User: The target is a DUF6398 domain-containing protein from Gammaproteobacteria.

Target sequence: MLKHSTKRIPVHLKDRFSKVENLITAYAKGNLDDEYLEYCLYLTAALARKKETPFTKGKEKLWACGIIHAIGMVNFLFDKNTKPFVSASDLYSDFGVSSSSGSARSKLIRDLFDMFPSDPNWTLPSRQYDNPLIWLASVNGHIVDIRQMPLEVQEQAFEQNIIPFIPQ

Starting nanobody, numbered sequentially: QVQLVESGGGLVQPGRSLRLSCAASGYTISSKTMAWYRQAPGKQRELVASISTGGSTNYADSVKGRFTISRDNGKNTVYLQMNSLKPEDTAVYYCNVYRDLYWGQGTQVTVSS

A model of the two together, with the target as the first chain:
């Protein structure tokens, strides 16, 4: 599993990181929850640490919108049946960005990190147990759901950082 | 049942190249996402590169532009072309099905002047 952190921000990007962090934090307090906030900040830090990062340029509000949108796409933020829910148009409007700019920035971020819906690396903690992609692994070349395997196999998968916790 | 045998490692000078091979037996690799990992002394095993069934590739940032993963489904074999080798690339290299729990012996790569 990918290990997330907000540490080791390049010195020349610490000010920009802080400004984007403040924008995300303000939005999350009114519209999201603590785990969304944490994962958005993990993604922001990973973006700042990226080799040849594009984070050096562009408006902070567009980056904040794109980051929230990217985490939202993985976790179904824009599906009315999911909690929390916001519409994509409201997200763009709340940051004062156009839908074309906001969606393009989100796609740029998602392409940089190979993010996709239900991506195990960016699935929020509250959604992890029910995400089958987190639990699919291989045992001697056979794809299995680790939740259905004996405890010894689950422990080996956890020790190897294949699964985020022992699901029994 | 499944055997994955890595080969092609060795001692090389910085800036040189090596090509690793991974021969599979006991099943075909064509339906599997295959990957190369490495483990340096005192470090955790890390993913280096992966290649999907459709041929899409992903690389660790530390090796992008220098390493190339490829597959030959007809030979049931996966390759890692390692160019511009650095001392930091010194490790045992393992081939495996992506996210498989069981590991072979690997092949040692040592980059030293």
């Amino acid at each position: 599993m990918l290990k997330h952190s907000t540490k080791r921000i390049p010195v020349h990007l610490k000010d920009r990181f802080s400004k984007v962090e403040n924008l995300i934090t303000a939005y999350a307090k009114g519209n999201l929850d603590d785990e969304y906030l944490e994962y958005c900040l993990y993604l922001t830090a990973a973006l700042a640490r990226k080799k040849e990062t594009p984070f050096t340029k562009g408006k902070e509000k567009l980056w904040a919108c794109g980051i929230i949108h990217a985490i939202g796409m993985v976790n179904f933020l824009f599906d009315k049946n999911t909690k929390p829910f916001v519409s994509a148009s409201d997200l763009y409007s709340d940051f004062g960005v156009s839908s074309s700019s906001g969606s393009a920035r989100s796609k740029l971020i998602r392409d940089l990190f190979d993010m996709f819906p239900s991506d195990p690396n960016w699935t929020l903690p509250s959604r992890q147990y029910d995400n089958p992609l987190i639990w699919l692994a291989s045992v001697n070349g056979h794809i299995v759901d680790i939740r259905q395997m004996p405890l010894e196999v689950q422990e080996q998968a956890f020790e190897q950082n294949i699964i985020p916790f022992i699901p029994q | 049942q499944v055997q994955l045998v890595e080969s092609g490692g060795g001692l090389v000078q910085p800036g040189r190249s090596l090509r690793l091979s991974c021969a599979a037996s006991g099943y075909t690799i064509s339906s599997k996402t295959m990957a190369w990992y490495r483990q340096a002394p005192g470090k955790q095993r890390e993913l280096v590169a992966s290649i999907s069934t459709g041929g899409s590739t992903n690389y660790a940032d530390s090796v992008k532009g220098r390493f190339t993963i490829s597959r030959d489904n007809g030979k049931n074999t996966v390759y890692l072309q390692m160019n511009s080798l650095k001392p930091e690339d010194t490790a045992v290299y393992y081939c495996n099905v992506y996210r498989d729990l069981y590991w072979g012996q690997g092949t040692q790569v040592t980059v030293s002047s």

All structures and binding effects here are computed predictions, not experimental measurements.

The binder's D100, in CDR3, lies against the target's S138, V139 and N140, hydrogen bonding to S138 and the backbone of N140 and G141. Is D100W a gain-of-affinity substitution?

Model: No, predicted affinity falls sharply, and the mutant has no reliable binding pose. A bulky indole probably cannot replace a carboxylate that accepts hydrogen bonds from this loop.

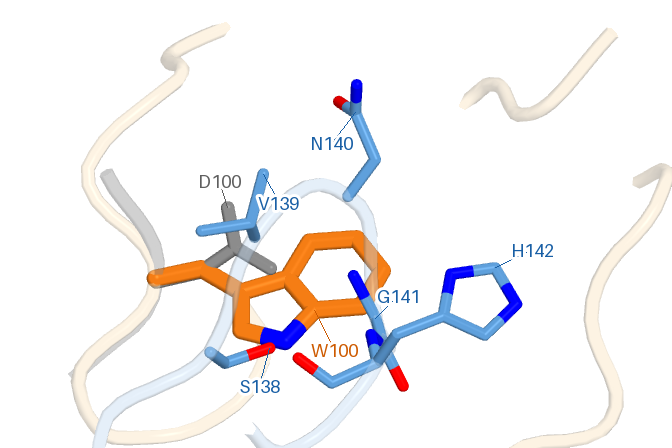
D100W overlaid on the template's pose near target S138 to H142, with the old side chain gray, the new one orange and target residues blue. Each close-up shows one of several predicted models, with close polar atoms joined by dashes; the text follows the consensus of the predictions, so the two can differ.

User: In CDR3, R99 hydrogen bonds to the backbone of the target's I134, L136 and I162, and pairs backbones with S138. Is binding preserved in the R99K mutant?

Model: No, predicted binding is greatly reduced, with no dependable pose. Lysine keeps the charge, but probably cannot bridge backbone carbonyls as arginine's broad guanidinium does.

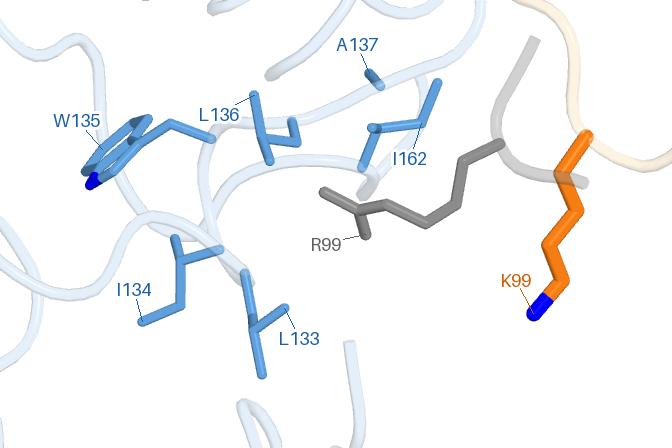
R99K with target L133 to A137 and I162.

User: Also in CDR3, Y98 grazes the target's S138. L101 nestles against target V139, A157 and I162, while its backbone hydrogen bonds to S138 and Q160. True or false: Y98T/L101Q strengthens binding.

Model: False; predicted binding gets much weaker, and the model cannot place the binder confidently. A polar amide likely suits leucine's hydrophobic patch poorly, though the substitutions' effects cannot be separated.

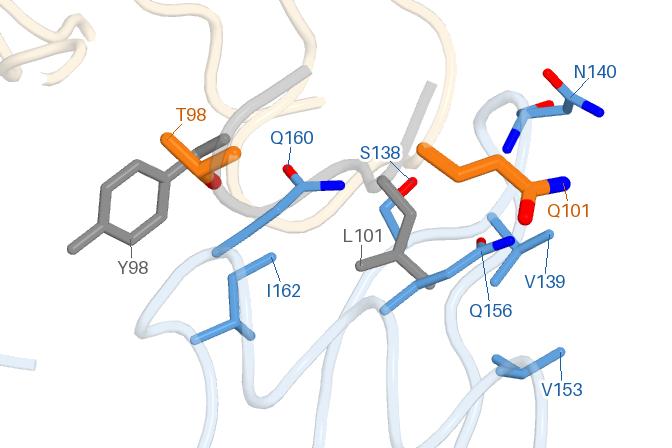
Y98T/L101Q overlaid on the template's pose, with target S138, V139, Q160 and I162.

User: Y98F/D100S changes the light contact with target S138 and the carboxylate bonded to the S138 to G141 stretch. Does it improve binding, or is it a liability?

Model: It's a major predicted liability, leaving the pose uncertain. Phenylalanine removes only a hydroxyl, so the likelier cause is serine, which is short and uncharged.

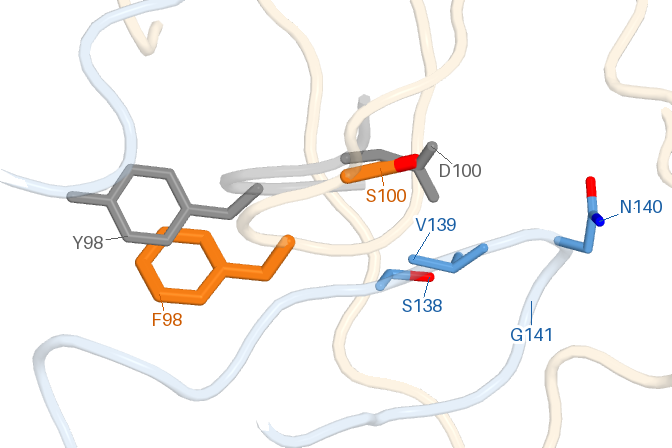
Y98F/D100S with target S138 to G141.

User: State how L101F, replacing the leucine against target V139, A157 and I162, alters the interaction.

Model: The predicted interaction is greatly diminished, and no convincing pose emerges. Phenylalanine is also hydrophobic, so shape seems to matter: a rigid ring may not fit where a branched chain does.

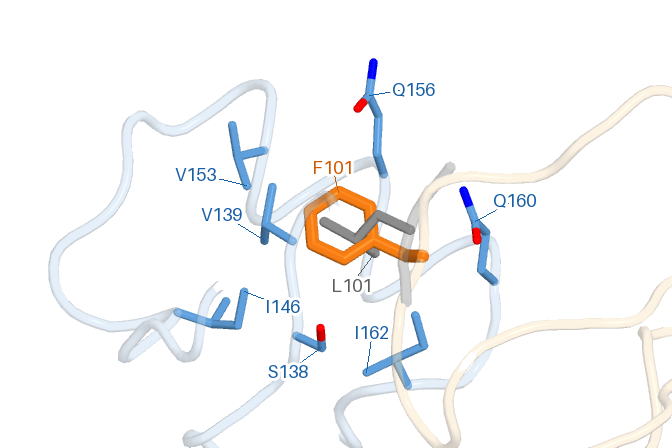
L101F with target V139, V153, Q156, Q160 and I162.

User: The binder's Y27, in CDR1, makes no lasting contact with the target. Is Y27W a gain-of-affinity substitution?

Model: No, it reduces predicted affinity, though less severely than the preceding substitutions. The pose becomes unreliable, which the contacts do not explain.

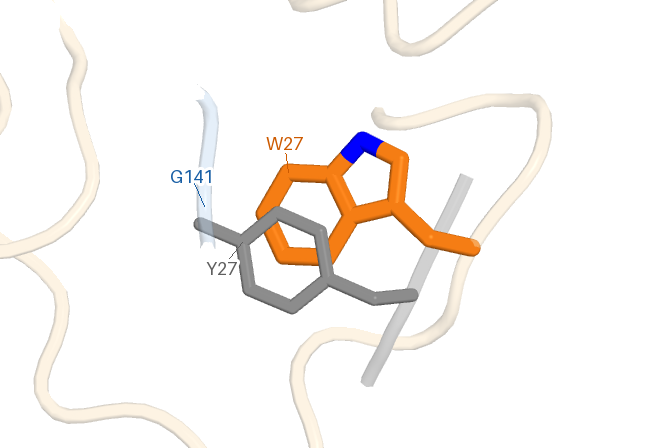
Y27W with target G141.

User: Y98N/D100T replaces the tyrosine brushing target S138 and the aspartate bonded to S138, N140 and G141. Is binding preserved?

Model: No, it's predicted to be much reduced, without a trustworthy pose. Threonine, like serine, probably cannot reproduce the carboxylate's hydrogen bonds, although Y98N may contribute.

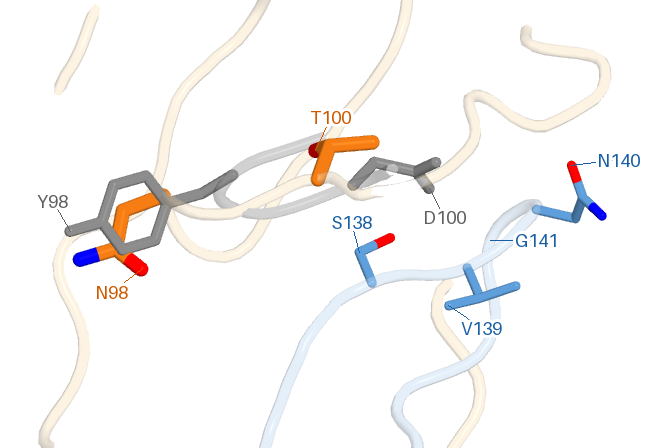
Y98N/D100T with target S138 to G141.

User: Y27 has no stable target contact, while L101 fills the patch at target V139, A157 and I162. True or false: Y27H/L101F strengthens binding.

Model: False; modelled binding is far weaker and the pose is unresolved. L101F alone behaves similarly, so Y27H offers no rescue and its own effect is unknown.

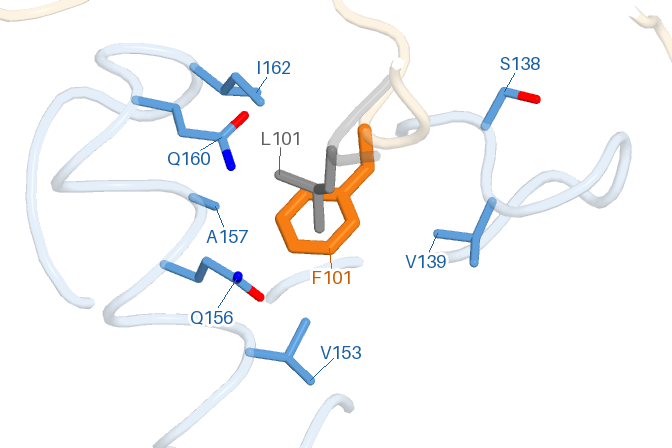
The L101F substitution of this mutant, with target V139, A157, Q160 and I162.

User: K32, in CDR1, hydrogen bonds to the backbone of target G141. Does K32G improve binding, or is it a liability?

Model: It improves predicted binding, and this mutant becomes the template. Glycine makes no persistent contact, but the binder's Y27 now rests against G141. Removing the long lysine may let CDR1 settle closer, outweighing the lost hydrogen bond.

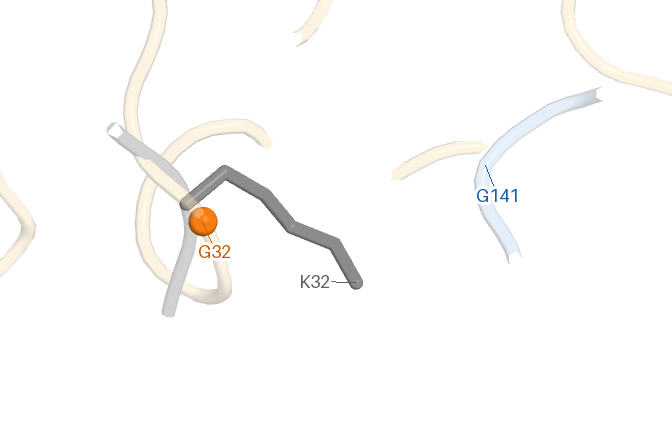
K32G with target G141.

User: Y98 skims target S138, and Y102, in CDR3, leans on target V139 and N140. State how Y98I/Y102H alters the interaction.

Model: It is strongly diminished in the prediction, with no reliable pose. The smaller, more polar histidine may cover V139 and N140 less well, but this pair cannot establish which substitution is responsible.

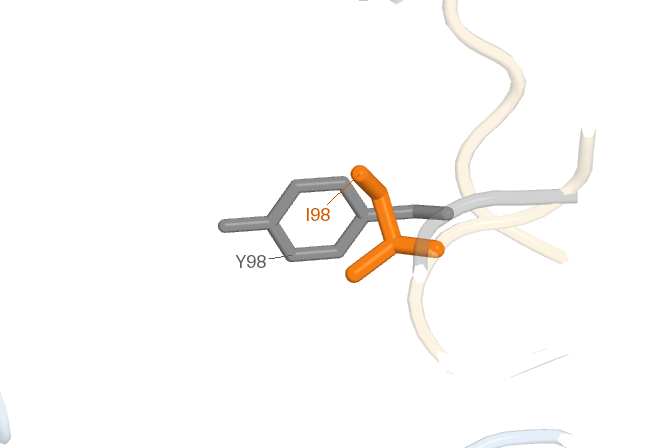
Y98I/Y102H overlaid on the template's pose, showing position 98, with no target residue close enough to draw.

User: G54, in CDR2, has no steady partner, Y98 grazes target S138, and D100 hydrogen bonds to target S138, N140 and G141. Is G54D/Y98I/D100E a gain-of-affinity combination?

Model: Yes, predicted affinity improves, making this the template. D54 has no regular contact, and I98 still only brushes S138. E100 keeps the hydrogen bonds and adds packing against N140, so a longer carboxylate may fit better, though no substitution is isolated. Since I98 is tolerated here, Y102H looks the likelier problem in the previous mutant.

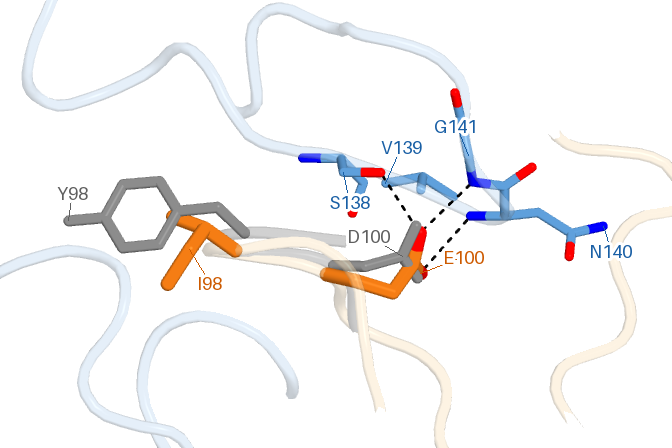
Y98I and D100E with target S138 to G141.

User: L101 still sits against target V139, A157 and I162. Is binding preserved with L101N?

Model: No, computed binding drops steeply and the pose is uncertain. Asparagine is close to leucine in size but polar, suggesting that this patch needs hydrophobicity as well as fit.

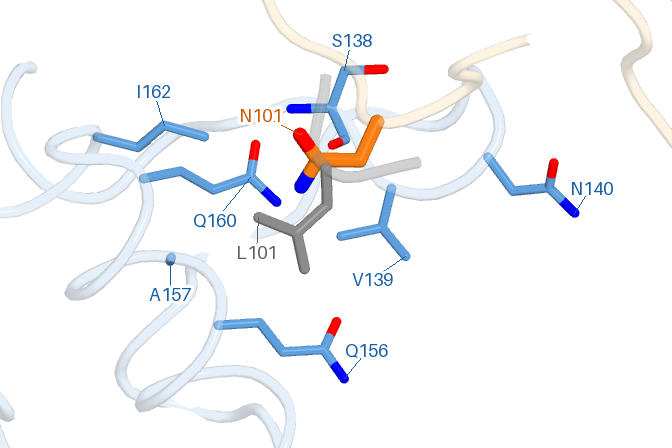
L101N overlaid on the template's pose, with target V139, A157, Q160 and I162.

User: In CDR3, V97 and I98 each lightly touch target S138. True or false: V97I/I98F strengthens binding.

Model: True, predicted binding improves, and both substitutions join the template. I97 grazes G141 as well as S138, while F98 keeps its light contact with S138. The binder's framework D61 also regains a salt bridge to target K50 seen in the starting design. Larger hydrophobic side chains may support the loop, but these faint contacts explain little.

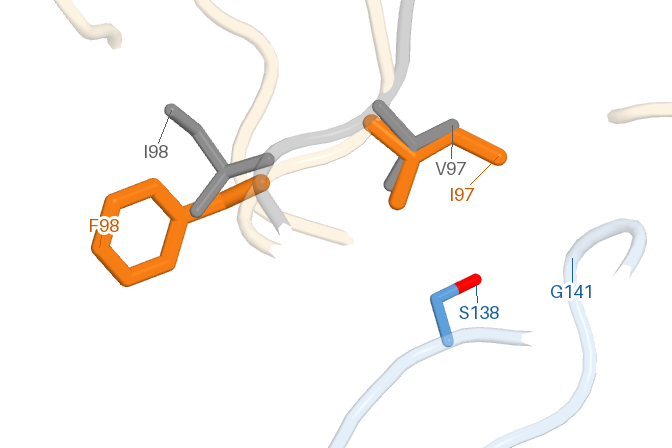
V97I/I98F with target S138 and G141.

User: E100 lies along target S138 to N140, hydrogen bonding to S138 and the backbone of N140 and G141. Does E100I improve binding, or is it a liability?

Model: It's a severe predicted liability, with no credible pose. Isoleucine's side chain cannot hydrogen bond, supporting the inference that this site needs a carboxylate.

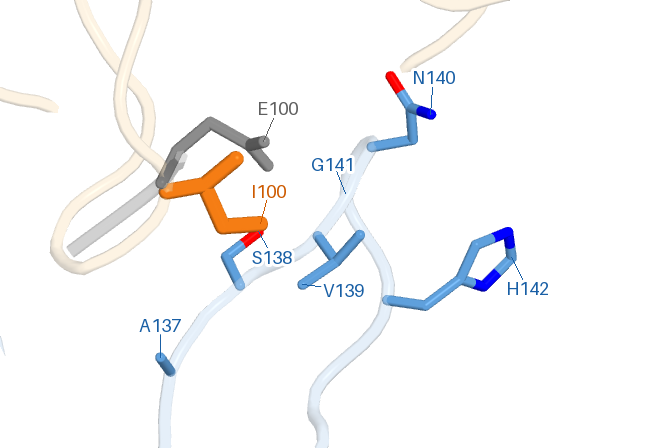
E100I overlaid on the template's pose, with target A137 to H142.

User: G32 has no lasting contact, and I97 brushes target S138 and G141. State how G32F/I97V alters the interaction.

Model: The modelled interaction is diminished. F32 only skims G141, and V97 keeps S138 but no longer reaches G141. Bulk at position 32 may crowd the loop, consistent with K32G, although shortening position 97 could also matter.

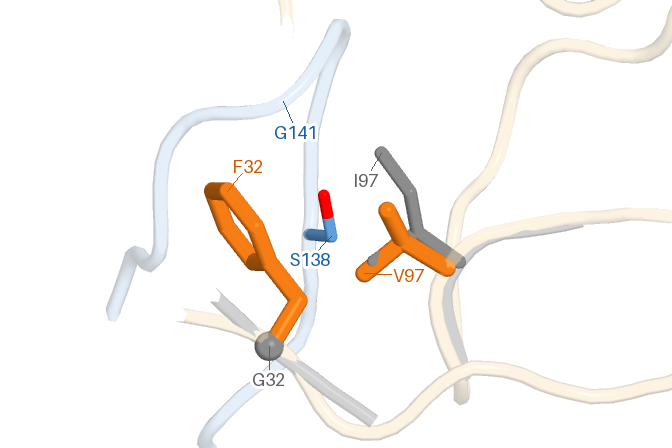
G32F/I97V with target S138 and G141.

User: R99 bonds to the backbone of target I134, L136, S138 and I162 and lies against A137. L101 covers target V139, A157 and I162, and Y102 meets target N140. Is R99E/L101R/Y102M a gain-of-affinity combination?

Model: No, it reduces predicted affinity, and the binder adopts a different pose. E99 merely grazes S138, while R101 and M102 have no stable contacts. A carboxylate facing backbone carbonyls and a charge on a hydrophobic patch both probably disfavor the original arrangement.

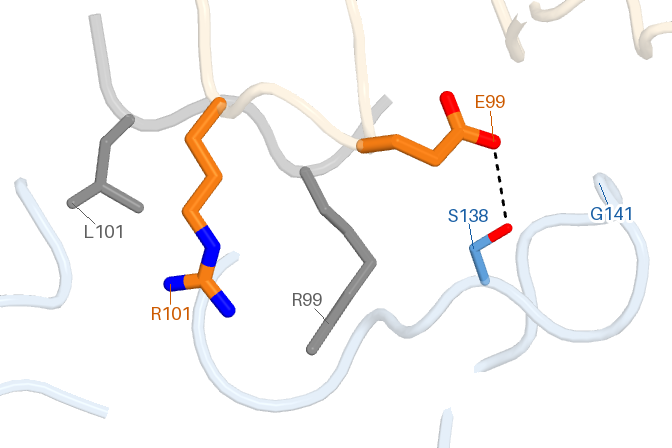
R99E and L101R with target S138 and G141, the template laid onto the mutant's pose.

User: N58, in CDR2, brushes target D114, and F98 brushes target S138. L101 occupies the hydrophobic patch and pairs backbones with S138. Is binding preserved in N58S/F98E/L101P?

Model: No, it's predicted to be far weaker, with no dependable pose. Proline lacks a backbone NH and could disrupt the pairing with S138, though the other substitutions may share the blame.

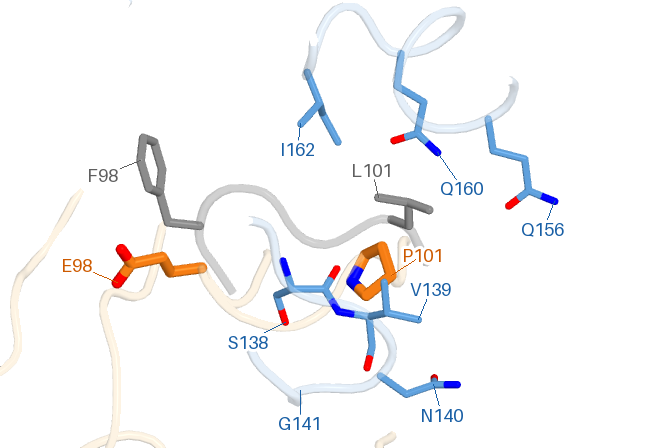
F98E and L101P overlaid on the template's pose, with target S138, V139, Q160 and I162.

User: Which design is best overall?

Model: The template carrying K32G/G54D/V97I/Y98F/D100E is predicted to bind far better than the starting nanobody, with a confidently modelled interface.

Its sequence is: QVQLVESGGGLVQPGRSLRLSCAASGYTISSGTMAWYRQAPGKQRELVASISTDGSTNYADSVKGRFTISRDNGKNTVYLQMNSLKPEDTAVYYCNIFRELYWGQGTQVTVSS

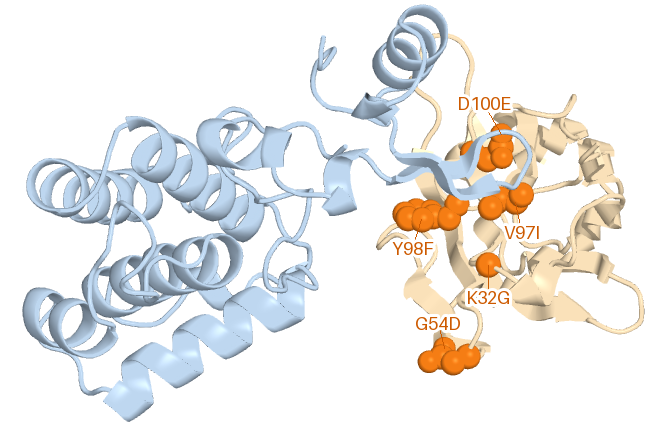
The final complex, with the target pale blue, the binder pale orange and side chains that differ from the start as orange spheres.

User: What does this target want from a binder?

Model: The predictions favor a CDR3 that pairs backbones with the target's strand at S138, with binder positions 99 to 101 carrying the interface. Position 99 favors arginine, to reach the backbone of target I134, L136 and I162. Position 100 favors a carboxylate for target S138, N140 and G141, with glutamate in the best design. Position 101 favors leucine against target V139, A157 and I162.

Around this core, the favored binder keeps Y102 and V2 against target N140, Y27 against G141, W103 hydrogen bonded to Q160 and D61 paired with K50. Glycine is preferred at position 32. I97, F98 and D54 appear in improved mutants, but their individual value is unresolved.

The predictions argue against lysine or an acid at 99, uncharged residues at 100, polar, aromatic or proline residues at 101, and tryptophan at 27. Bulk at 32 and histidine at 102 also look unfavorable, on less direct evidence.